# Fitting an antibody to a cyanobacterial DUF1822 protein

The surface this antibody covers is a patch of beta strands and adjoining loops on a DUF1822 family protein from Cyanophyceae. It mixes exposed backbone with hydrophobic, polar and charged side chains. All structures and outcomes here come from computation, with no laboratory measurement behind them.

Target sequence: MILVVAFTPENDKEMNMLVEVRPTSGQIYLPPNLQLMALDEEGAVLMEAQTRSSNNFIQLQFSGFPGECFTVKVALGNISVSENFVI

Starting antibody variable domains: VH: EVQLQQSGTVLARPGTSVKMSCKASGYTFTAYEMHWVKQRPGQGLEWIGSIQPGYGRTNYKQKFKGKAKLTAVTSASTAYMEVNSLTNEDSAVYYCTRPSDQGNFGYWGQGTLVTVSA VL: DIQMTQTTSSLSASLGDRVTIGCRASQDISSNLNWYQQKPDGAVRLLIYYANYLESGVPSRFSGSGSGTHFSLTISNLEQEDIGTYFCHQHMFNRITFGSGTKLEIK

Modelled complex:
């Protein structure tokens, strides 16, 4: 699976974040019950998405201010991966 | 299943305000933005703005800043929109909508009809 | 703002027909284009996302194509339930715009 995190300016004060999970090359669909979450500094869920059957990708779009932190968590069953980001 | 249930038809006088609701069920309310869309009679869809219910963070289309106010009550899983200083141009059906897992508008409320007349 | 143009405002077709509805973006939006159906009673549902991916539960007679600035929605084997208005939509964060819609009627 491929995780994409993109940052773009909304205006002089805010940033837009796109967080997306895609299949690796040669695969059309993500596995079912894959969870994608963005978490705040306290670990609370800011945004989430999850796969059902036959999803080509899942993504989150949200905004924030430079200097704020978030964590991206990708989970499938008992396995999860987390990565921290600063806006 | 995800459901968005909107409040009923409003008949309003010019210069007043209306506050309409969108009650969400079947998902974690604080983990998805709620968006609002306007449709005047016989016309297309126009995005108003969005709210992240967990934090109250809002974004508005420029023409609706100061005109619409988006709020949410997380304990009731309900988002609200207030439209102030009503004129005939505010007569419309208003929809709430939630993103799908692919970032587009996958779930829609049934709409709230607002009619502004003298 | 990105303008979304649907030049055909209404379309009349017979049951079983293949119809194509067009949409143009004022600038390159890659494949960030979605299609919605609004039934006569006002109910709105997502049909196609990312230009050509079929939303779950949508009949396979619906398909989308295009990228960049020119997009189309095709309905093959038109059925009575397909009556309604079809909107294209682009969604890039807080830059969200819809086409004016194409009303589909069965003659």
């Amino acid at each position: 699976m491929i995780l994409v995190v993109a940052f773009t300016p909304e205006n002089d004060k805010e940033m837009n974040m796109l967080v997306e999970v895609r299949p690796t090359s040669g695969q059309i669909y993500l596995p079912p019950n894959l969870q994608l979450m963005a978490l705040d500094e306290e670990g609370a869920v800011l945004m989430e998405a999850q796969t059902r059957s036959s999803n080509n990708f899942i993504q989150l779009q949200f905004s924030g201010f430079p200097g704020e932190c978030f964590t991206v968590k990708v989970a499938l069953g008992n396995i999860s991966v987390s990565e921290n980001f600063v806006i | 299943e995800v459901q968005l249930q909107q409040s009923g038809t409003v008949l309003a006088r010019p210069g007043t305000s209306v506050k309409m609701s969108c009650k969400a069920s079947g998902y974690t309310f604080t983990a998805y933005e709620m968006h609002w869309v306007k449709q005047r009679p016989g016309q297309g869809l126009e995005w108003i703005g969005s709210i992240q219910p967990g934090y109250g963070r809002t974004n508005y289309k420029q023409k609706f800043k100061g005109k619409a106010k988006l709020t949410a009550v997380t304990s009731a899983s309900t988002a609200y929109m207030e439209v102030n200083s009503l004129t005939n141009e505010d007569s419309a059906v208003y929809y709430c909508t939630r993103p799908s897992d692919q970032g587009n508008f996958g779930y829609w409320g049934q709409g709230t009809l607002v009619t502004v007349s003298a | 703002d990105i303008q979304m143009t649907q030049t055909t405002s209404s379309l009349s077709a017979s049951l079983g027909d293949r119809v194509t509805i067009g949409c143009r973006a004022s600038q390159d939006i890659s494949s960030n284009l979605n299609w919605y159906q609004q039934k006569p009673d006002g109910a709105v549902r997502l049909l196609i996302y990312y230009a050509n991916y079929l939303e779950s539960g949508v009949p396979s007679r619906f398909s989308g194509s295009g990228s960049g600035t020119h997009f189309s929605l095709t309905i093959s084997n038109l059925e009575q339930e397909d009556i309604g208005t079809y909107f294209c939509h682009q969604h890039m964060f807080n830059r969200i715009t819809f086409g004016s819609g194409t009303k589909l009627e069965i003659k």

Numbering runs sequentially along each chain, not by an antibody scheme. At the start, the heavy chain's first two binding loops, CDR-H1 and CDR-H2, lie along target L46 to E48, while CDR-H3 reaches target Q50, F57 and Q59. The light chain surrounds target F57 and extends to target Q61 and E10. Each round makes several replacements in the incumbent, the best design so far, and is judged against it.

## Round 1: heavy A31→L; light N32→Y, M92→G

Q: What comes of two larger side chains and a new glycine?

A: The variant is a better predicted binder and becomes the incumbent. Heavy L31 keeps alanine's backbone hydrogen bond to target E48 and also reaches the hydrophobic target V45. Light N32 had no stable partner, whereas tyrosine rests against target L18 and hydrogen-bonds to target E20. Light G92, like the methionine, only grazes the surface. Nearby, light Y50 picks up target R22. Broader coverage probably helps, though no single replacement can claim the gain.

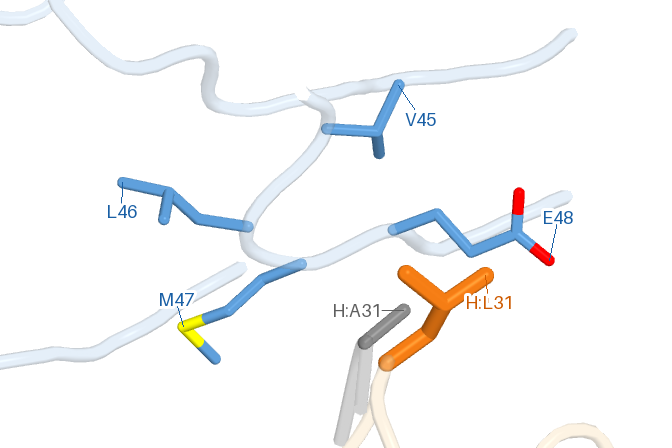
Heavy A31→L beside target V45 and E48, with the old side chain gray, the new one orange and target residues blue. In every panel, a dashed line is a polar contact in that particular model; the text counts only contacts that most of the models share.

## Round 2: heavy E33→Q, G103→N, N104→A; light S31→K

Q: How does the design fare with amides at heavy 33 and 103, plus an alanine and a lysine?

A: This is a better predicted binder, and all four replacements carry forward. Heavy Q33 stays against target M47 and adds a hydrogen bond to the backbone of target Q61. Heavy N103 hydrogen-bonds to target Q59 and Q61, which glycine hardly reached. Amides both donate and accept hydrogen bonds, which may suit this glutamine-bearing strand. Heavy 104 and light 31 make no lasting contact before or after.

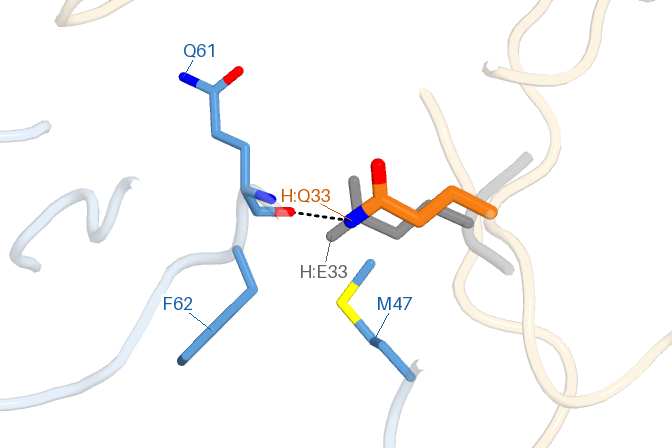
Heavy E33→Q with target M47, Q61 and F62.

## Round 3: heavy D101→N; light Y50→R, R95→L

Q: What happens when the charge changes at all three positions?

A: A far poorer predicted binder results, with no reliable placement on the target. In the incumbent, heavy D101 forms a salt bridge with target R52, light Y50 lies against target R22 and F57, and light R95 just brushes target E10. Neutralizing the aspartate and putting arginine beside target R22 are both plausible costs.

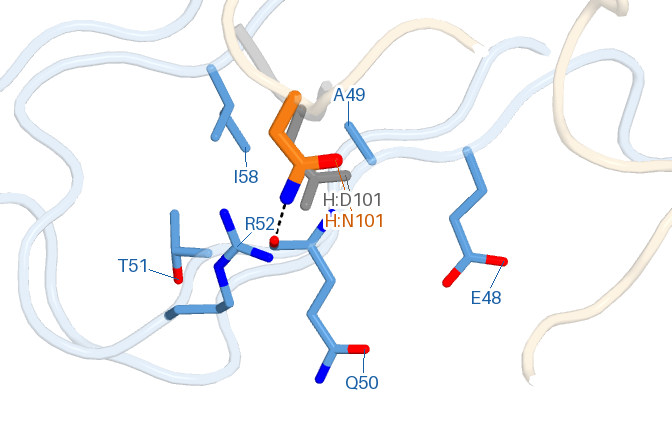
Heavy D101→N near target A49, Q50 and R52.

## Round 4: heavy L31→A, Y55→K, D101→Q, N103→G

Q: How do two reversions combine with a new lysine and glutamine?

A: They make a much poorer predicted binder. Heavy A31 gives up target V45, and heavy G103 loses the hydrogen bonds to target Q59 and Q61. Heavy Q101 still holds the target backbone but lacks the salt bridge to target R52. Heavy K55 keeps tyrosine's contact with target L46 and pairs with target D40, yet the losses apparently outweigh it.

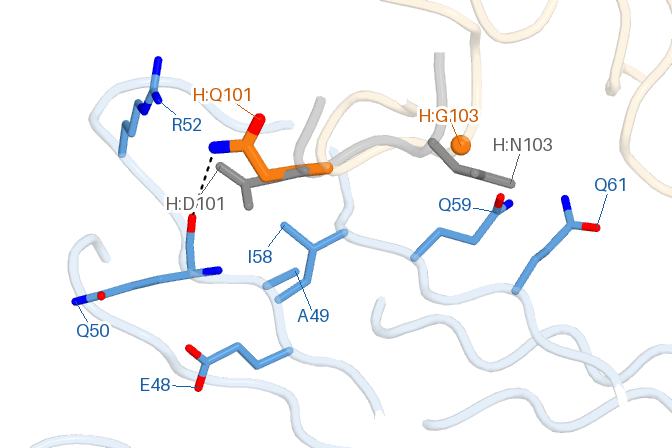
Heavy D101→Q and N103→G with target R52, Q59 and Q61.

## Round 5: heavy L31→N, Q102→M; light Y50→E

Q: What if polarity is redistributed across these three sites?

A: The design is a far poorer predicted binder, and its position on the target is uncertain. Heavy Q102 had hydrogen-bonded to the backbone of target F57, a role methionine's side chain is ill suited to fill. Glutamate at light 50 could attract target R22, but removes a ring from beside target F57. Heavy N31 offers target V45 a less hydrophobic partner. Any of these might contribute.

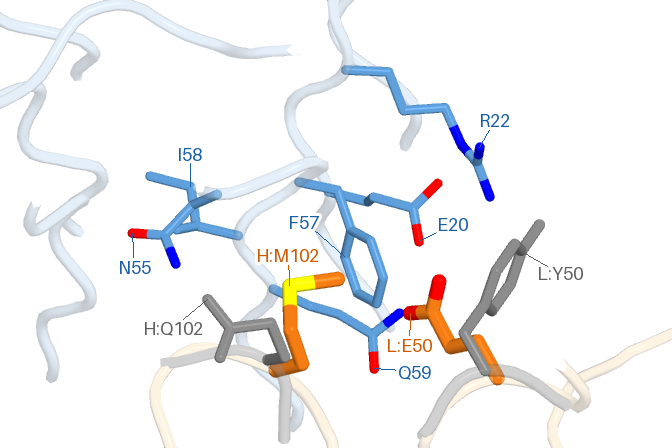
Heavy Q102→M and light Y50→E, overlaid on the incumbent's pose near target R22 and F57.

## Round 6: heavy D101→Y; light Y50→R

Q: What follows when the heavy chain gains a tyrosine and the light chain trades one for arginine?

A: The pair yields a much poorer predicted binder with no dependable pose. Heavy D101 and light Y50 each engage a target arginine in the incumbent, R52 and R22 respectively. The likely trouble is removing a negative charge from one basic site while bringing a positive charge to the other.

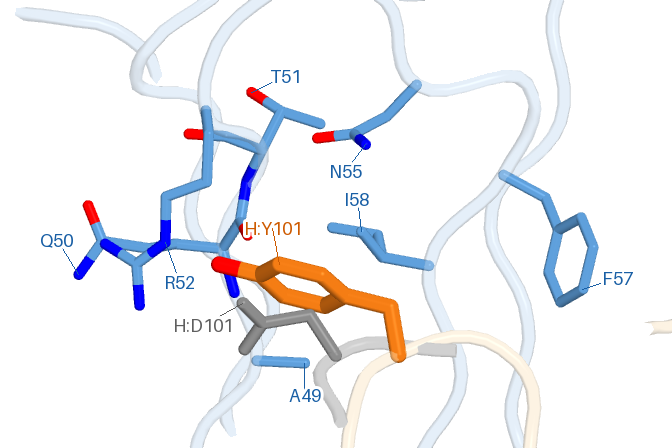
Heavy D101→Y, overlaid on the incumbent's pose beside target Q50, R52 and F57.

## Round 7: heavy L31→N, Y32→R; light Y50→H, N94→Q

Q: How does a more polar CDR-H1 do alongside a smaller ring and a longer amide in the light chain?

A: It is a poorer predicted binder. Heavy N31 and R32 keep their predecessors' contacts, and each adds a hydrogen bond to target E48. Light H50 still meets target F57 but lets go of target R22, while light 94 stays marginal. The lost arginine contact may matter, and new hydrogen bonds need not pay when they merely replace bonds to water.

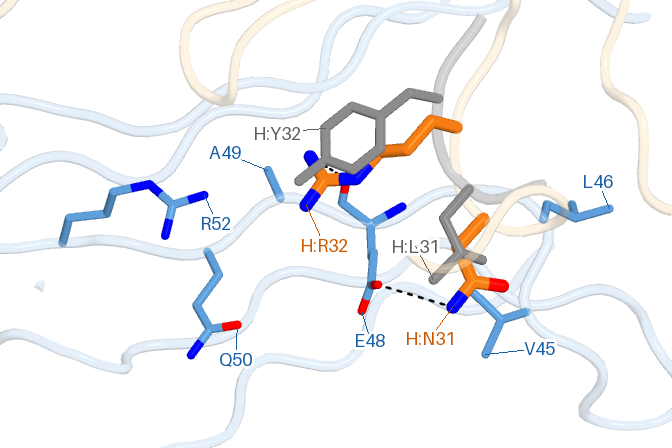
Heavy L31→N and Y32→R with target V45, E48 and Q50.

## Round 8: light G92→T, R95→F

Q: What do threonine and phenylalanine do in CDR-L3?

A: Together they give a poorer predicted binder. Light T92 loses glycine's backbone hydrogen bond to target Q61, and light F95 skims target E10 much as arginine did. Removing a positive charge near that glutamate could be unfavorable, but these small contact changes do not clearly explain the result.

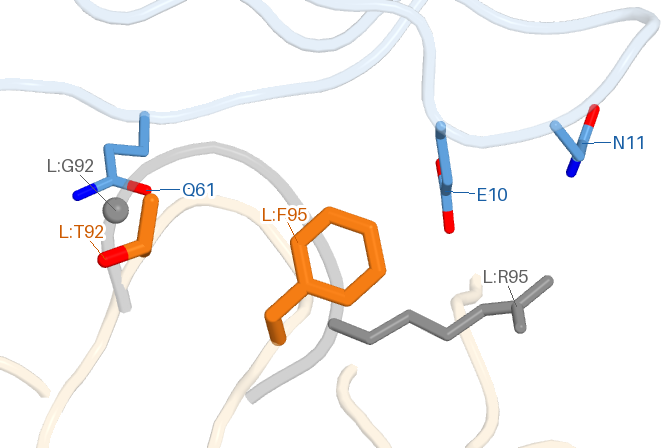
Light G92→T and R95→F near target E10, N11 and Q61.

## Round 9: heavy L31→P, R57→Y; light Y32→M, Y49→H

Q: What is the effect of a proline and three exchanges involving tyrosine?

A: The outcome is a far poorer predicted binder that cannot be placed with confidence. Proline has no backbone NH and restricts the loop, so it may disturb the pairing of heavy 31 with target E48. Also at risk are the contacts of heavy R57 with target S63 and F65, light Y32 with target L18, and light Y49 with target F57.

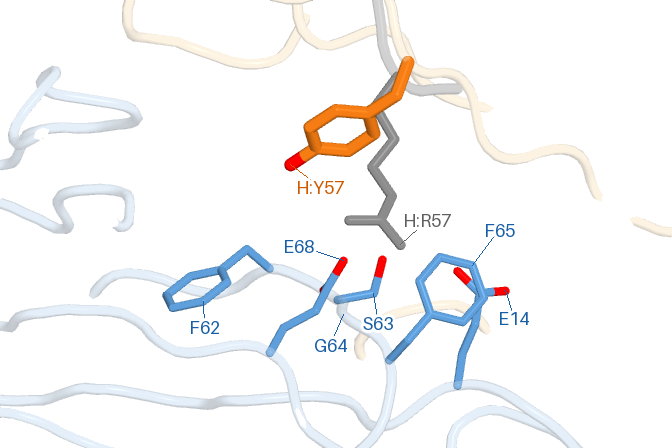
Heavy R57→Y, overlaid on the incumbent's pose near target S63, F65 and E68.

## Round 10: heavy L31→R, R57→S, D101→Q; light Y32→S

Q: Where do an arginine, a glutamine and two serines leave the design?

A: They leave it a much poorer predicted binder, without a trustworthy pose. Serine is probably too short to stand in for heavy R57 at target S63 or light Y32 at target L18. Heavy Q101 has no charge to offer target R52, and heavy R31 puts one where leucine met target V45.

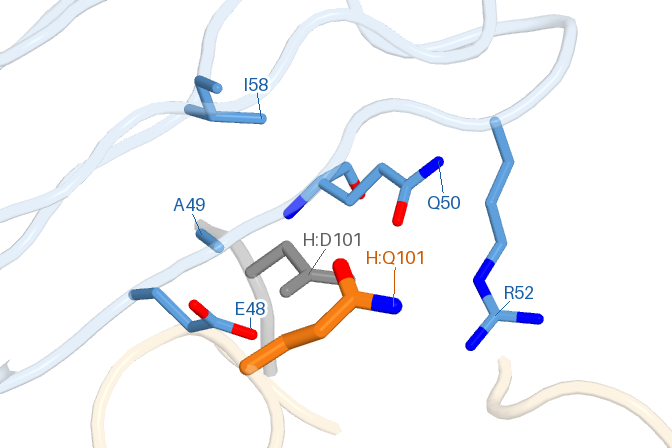
Heavy D101→Q with target A49, Q50 and R52.

## Round 11: heavy L31→I; light Y32→L, Y50→W, G92→P

Q: How does the target receive a set of hydrophobic replacements?

A: This variant is a far poorer predicted binder. Heavy I31 retains leucine's contacts and adds target M47. Light L32, however, loses target L18, light W50 covers target R22 and F57 without tyrosine's hydrogen bond, and light P92 drops the backbone bond to target Q61. The losses cluster in the light chain, suggesting the cost lies there.

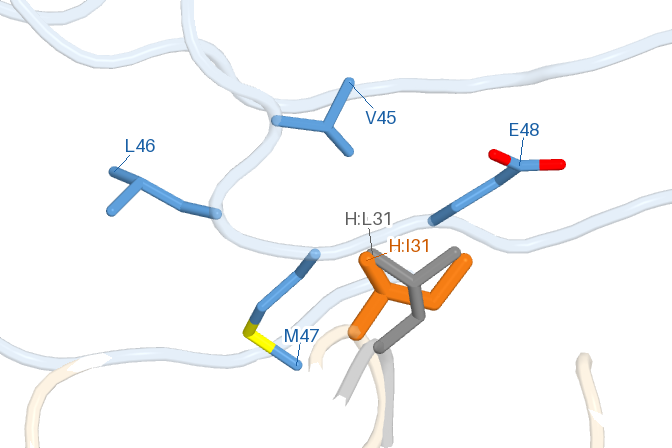
Heavy L31→I beside target V45, M47 and E48.

## Round 12: light G92→L, N94→A

Q: What about leucine and alanine in CDR-L3?

A: Predicted binding is about the same, so the incumbent stays. Light L92 gives up the backbone bond to target Q61, and light A94 is as peripheral as asparagine was. Light F93 gains target A6 and N16, while light Y32 leaves target L18 and heavy N103 touches target Q61 without its hydrogen bond. Gains and losses may cancel, and glycine at light 92 appears dispensable.

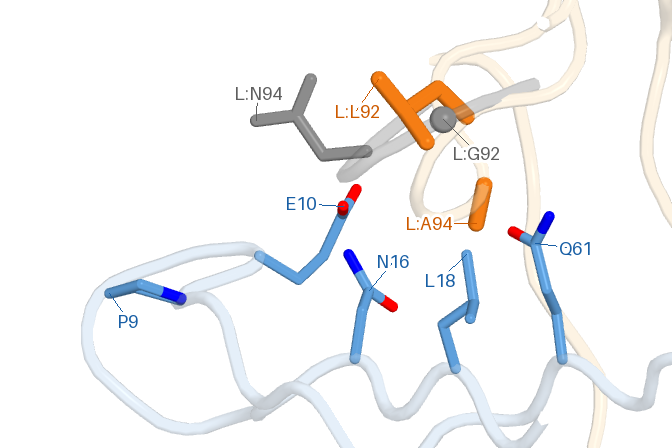
Light G92→L and N94→A with target E10, N16, L18 and Q61.

## Round 13: heavy L31→E, N103→G

Q: How does an acid at heavy 31 work with a return to glycine at heavy 103?

A: The combination is a much poorer predicted binder, and no convincing pose emerges. Glutamate would sit where leucine touched target V45 and E48, inviting repulsion from the latter. Glycine lacks the amide that bonded to target Q59 and Q61. Either change, or both, could be responsible.

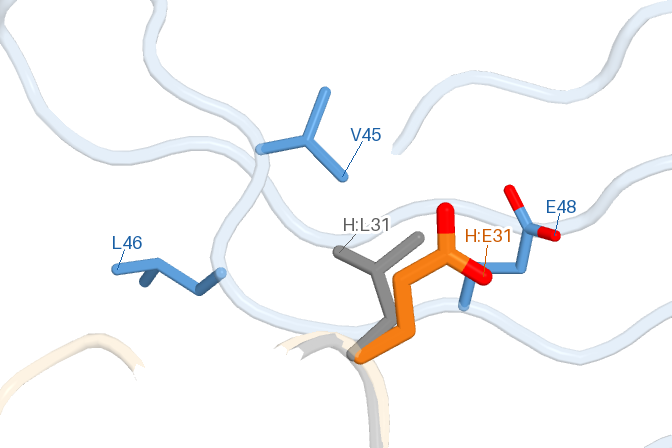
Heavy L31→E, overlaid on the incumbent's pose beside target V45, L46 and E48.

## Round 14: heavy Y55→K; light N94→I

Q: What does lysine at heavy 55 do when paired with isoleucine at light 94?

A: The two produce a better predicted binder, which takes over as incumbent. Heavy K55 lies against target L46, as tyrosine did, and adds a salt bridge to target D40. Where asparagine made only glancing contact, light I94 settles against target E10, N16, F62 and S63, with a backbone hydrogen bond to E10. Light R95 also pairs with target E14.

Charge matching and a closer fit plausibly both help. Heavy K55 was also part of round 4, a reminder that a losing set does not condemn each member.

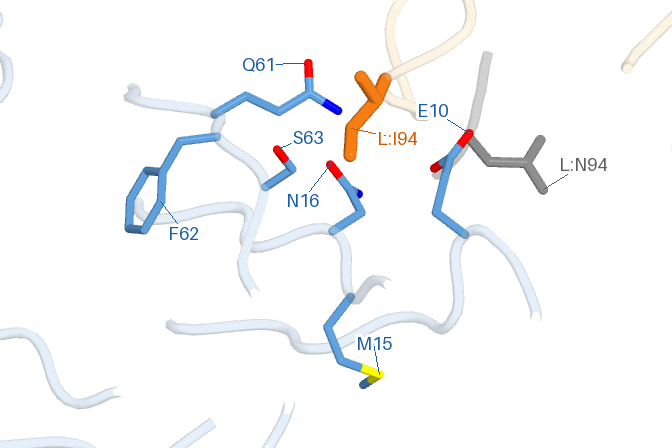
Light N94→I near target E10, N16, F62 and S63, with the old binder overlaid on the new pose.

## Round 15: heavy R57→L, N59→H, D101→Q

Q: What happens when two charged residues turn neutral and a histidine arrives?

A: The result is a far poorer predicted binder. Heavy L57 loses arginine's bond to the target S63 backbone and its salt bridge with target E68. Heavy Q101 keeps only its backbone pairing with target Q59, releasing target A49, Q50 and R52. Heavy H59 trades a hydrogen bond to target S63 for one to target E14, which seems inadequate compensation for the missing charge pairs.

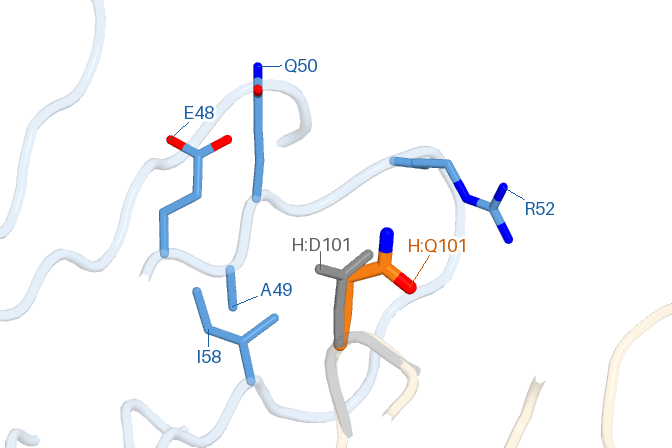
Heavy D101→Q beside target A49, Q50, R52 and I58.

## Round 16: heavy Q33→R, N103→R; light Y32→H

Q: How do arginines fare in place of two amides, with histidine at light 32?

A: They give a much poorer predicted binder whose placement is unresolved. Heavy Q33 and N103 both hydrogen-bond to target Q61 in the incumbent, so two long, positive side chains might crowd that spot and repel each other. Histidine also offers target L18 a smaller ring than tyrosine does.

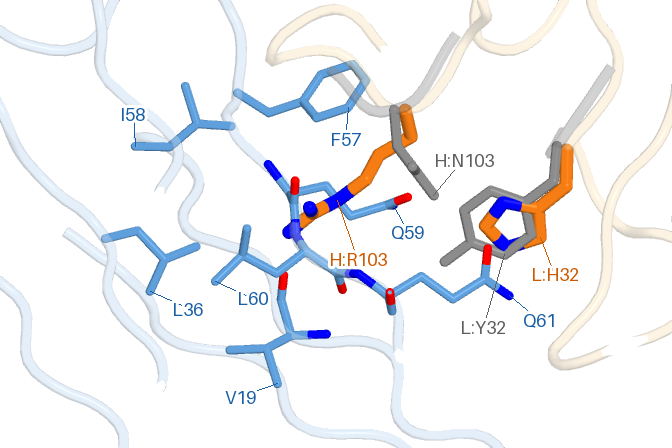
Heavy N103→R and light Y32→H, overlaid on the incumbent's pose near target Q59 and Q61.

## Round 17: heavy R57→V; light Y32→A, H91→Y

Q: What comes of shrinking two side chains and enlarging a third?

A: This is a far poorer predicted binder, with no reliable complex to inspect. Valine cannot reproduce the salt bridge from heavy R57 to target E68, and light A32 probably falls short of target L18. Tyrosine may be too bulky where light H91 hydrogen-bonds to target Q61.

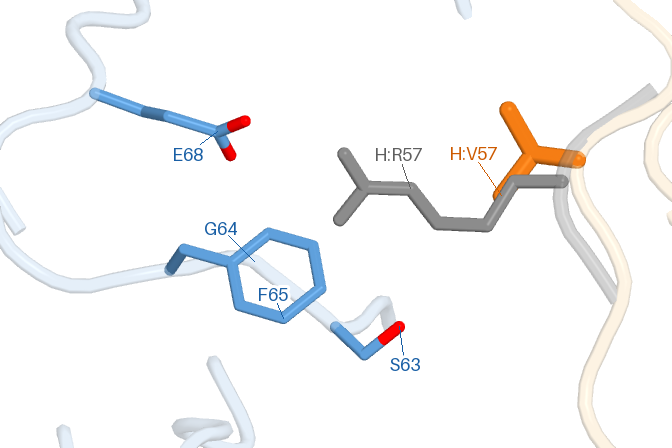
Heavy R57→V, overlaid on the incumbent's pose near target S63, F65 and E68.

## The resulting design

The best design is the one from round 14, a far better predicted binder than the start, with a confidently modelled interface. It carries heavy A31→L, E33→Q, Y55→K, G103→N and N104→A, with light S31→K, N32→Y, M92→G and N94→I.

Final sequences: VH: EVQLQQSGTVLARPGTSVKMSCKASGYTFTLYQMHWVKQRPGQGLEWIGSIQPGKGRTNYKQKFKGKAKLTAVTSASTAYMEVNSLTNEDSAVYYCTRPSDQNAFGYWGQGTLVTVSA VL: DIQMTQTTSSLSASLGDRVTIGCRASQDISKYLNWYQQKPDGAVRLLIYYANYLESGVPSRFSGSGSGTHFSLTISNLEQEDIGTYFCHQHGFIRITFGSGTKLEIK

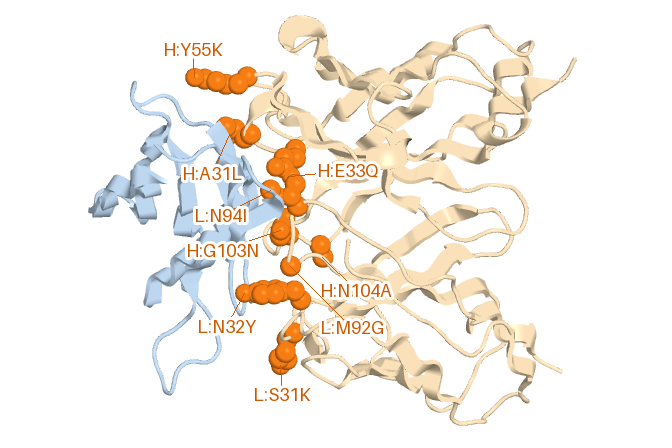
The final complex, with the target pale blue, the binder pale orange and side chains that differ from the start as orange spheres.

## What this target wants

Because replacements always come in groups, these preferences are inferences. At the center, the predictions favor amides at heavy 33, 102 and 103, along with light H91, to hydrogen-bond along target F57 to Q61. Around them they favor complementary charges: heavy D101 for target R52, heavy K55 for target D40, heavy R57 for target E68, and light R95 for target E10 and E14.

For packing, they favor aliphatic side chains at heavy 31 and light 94, against target V45 and F62 respectively. Tyrosine suits light 32, over target L18, and light 50, where it both covers target F57 and hydrogen-bonds to target R22.

The predictions argue against neutralizing the charge pairs, placing like charges beside target R22 or E48, and swapping the amide at heavy 103 for glycine or arginine. Every variant that gives up heavy D101, heavy R57, light Y32 or light Y50 is a poorer predicted binder, so those are the first residues to preserve.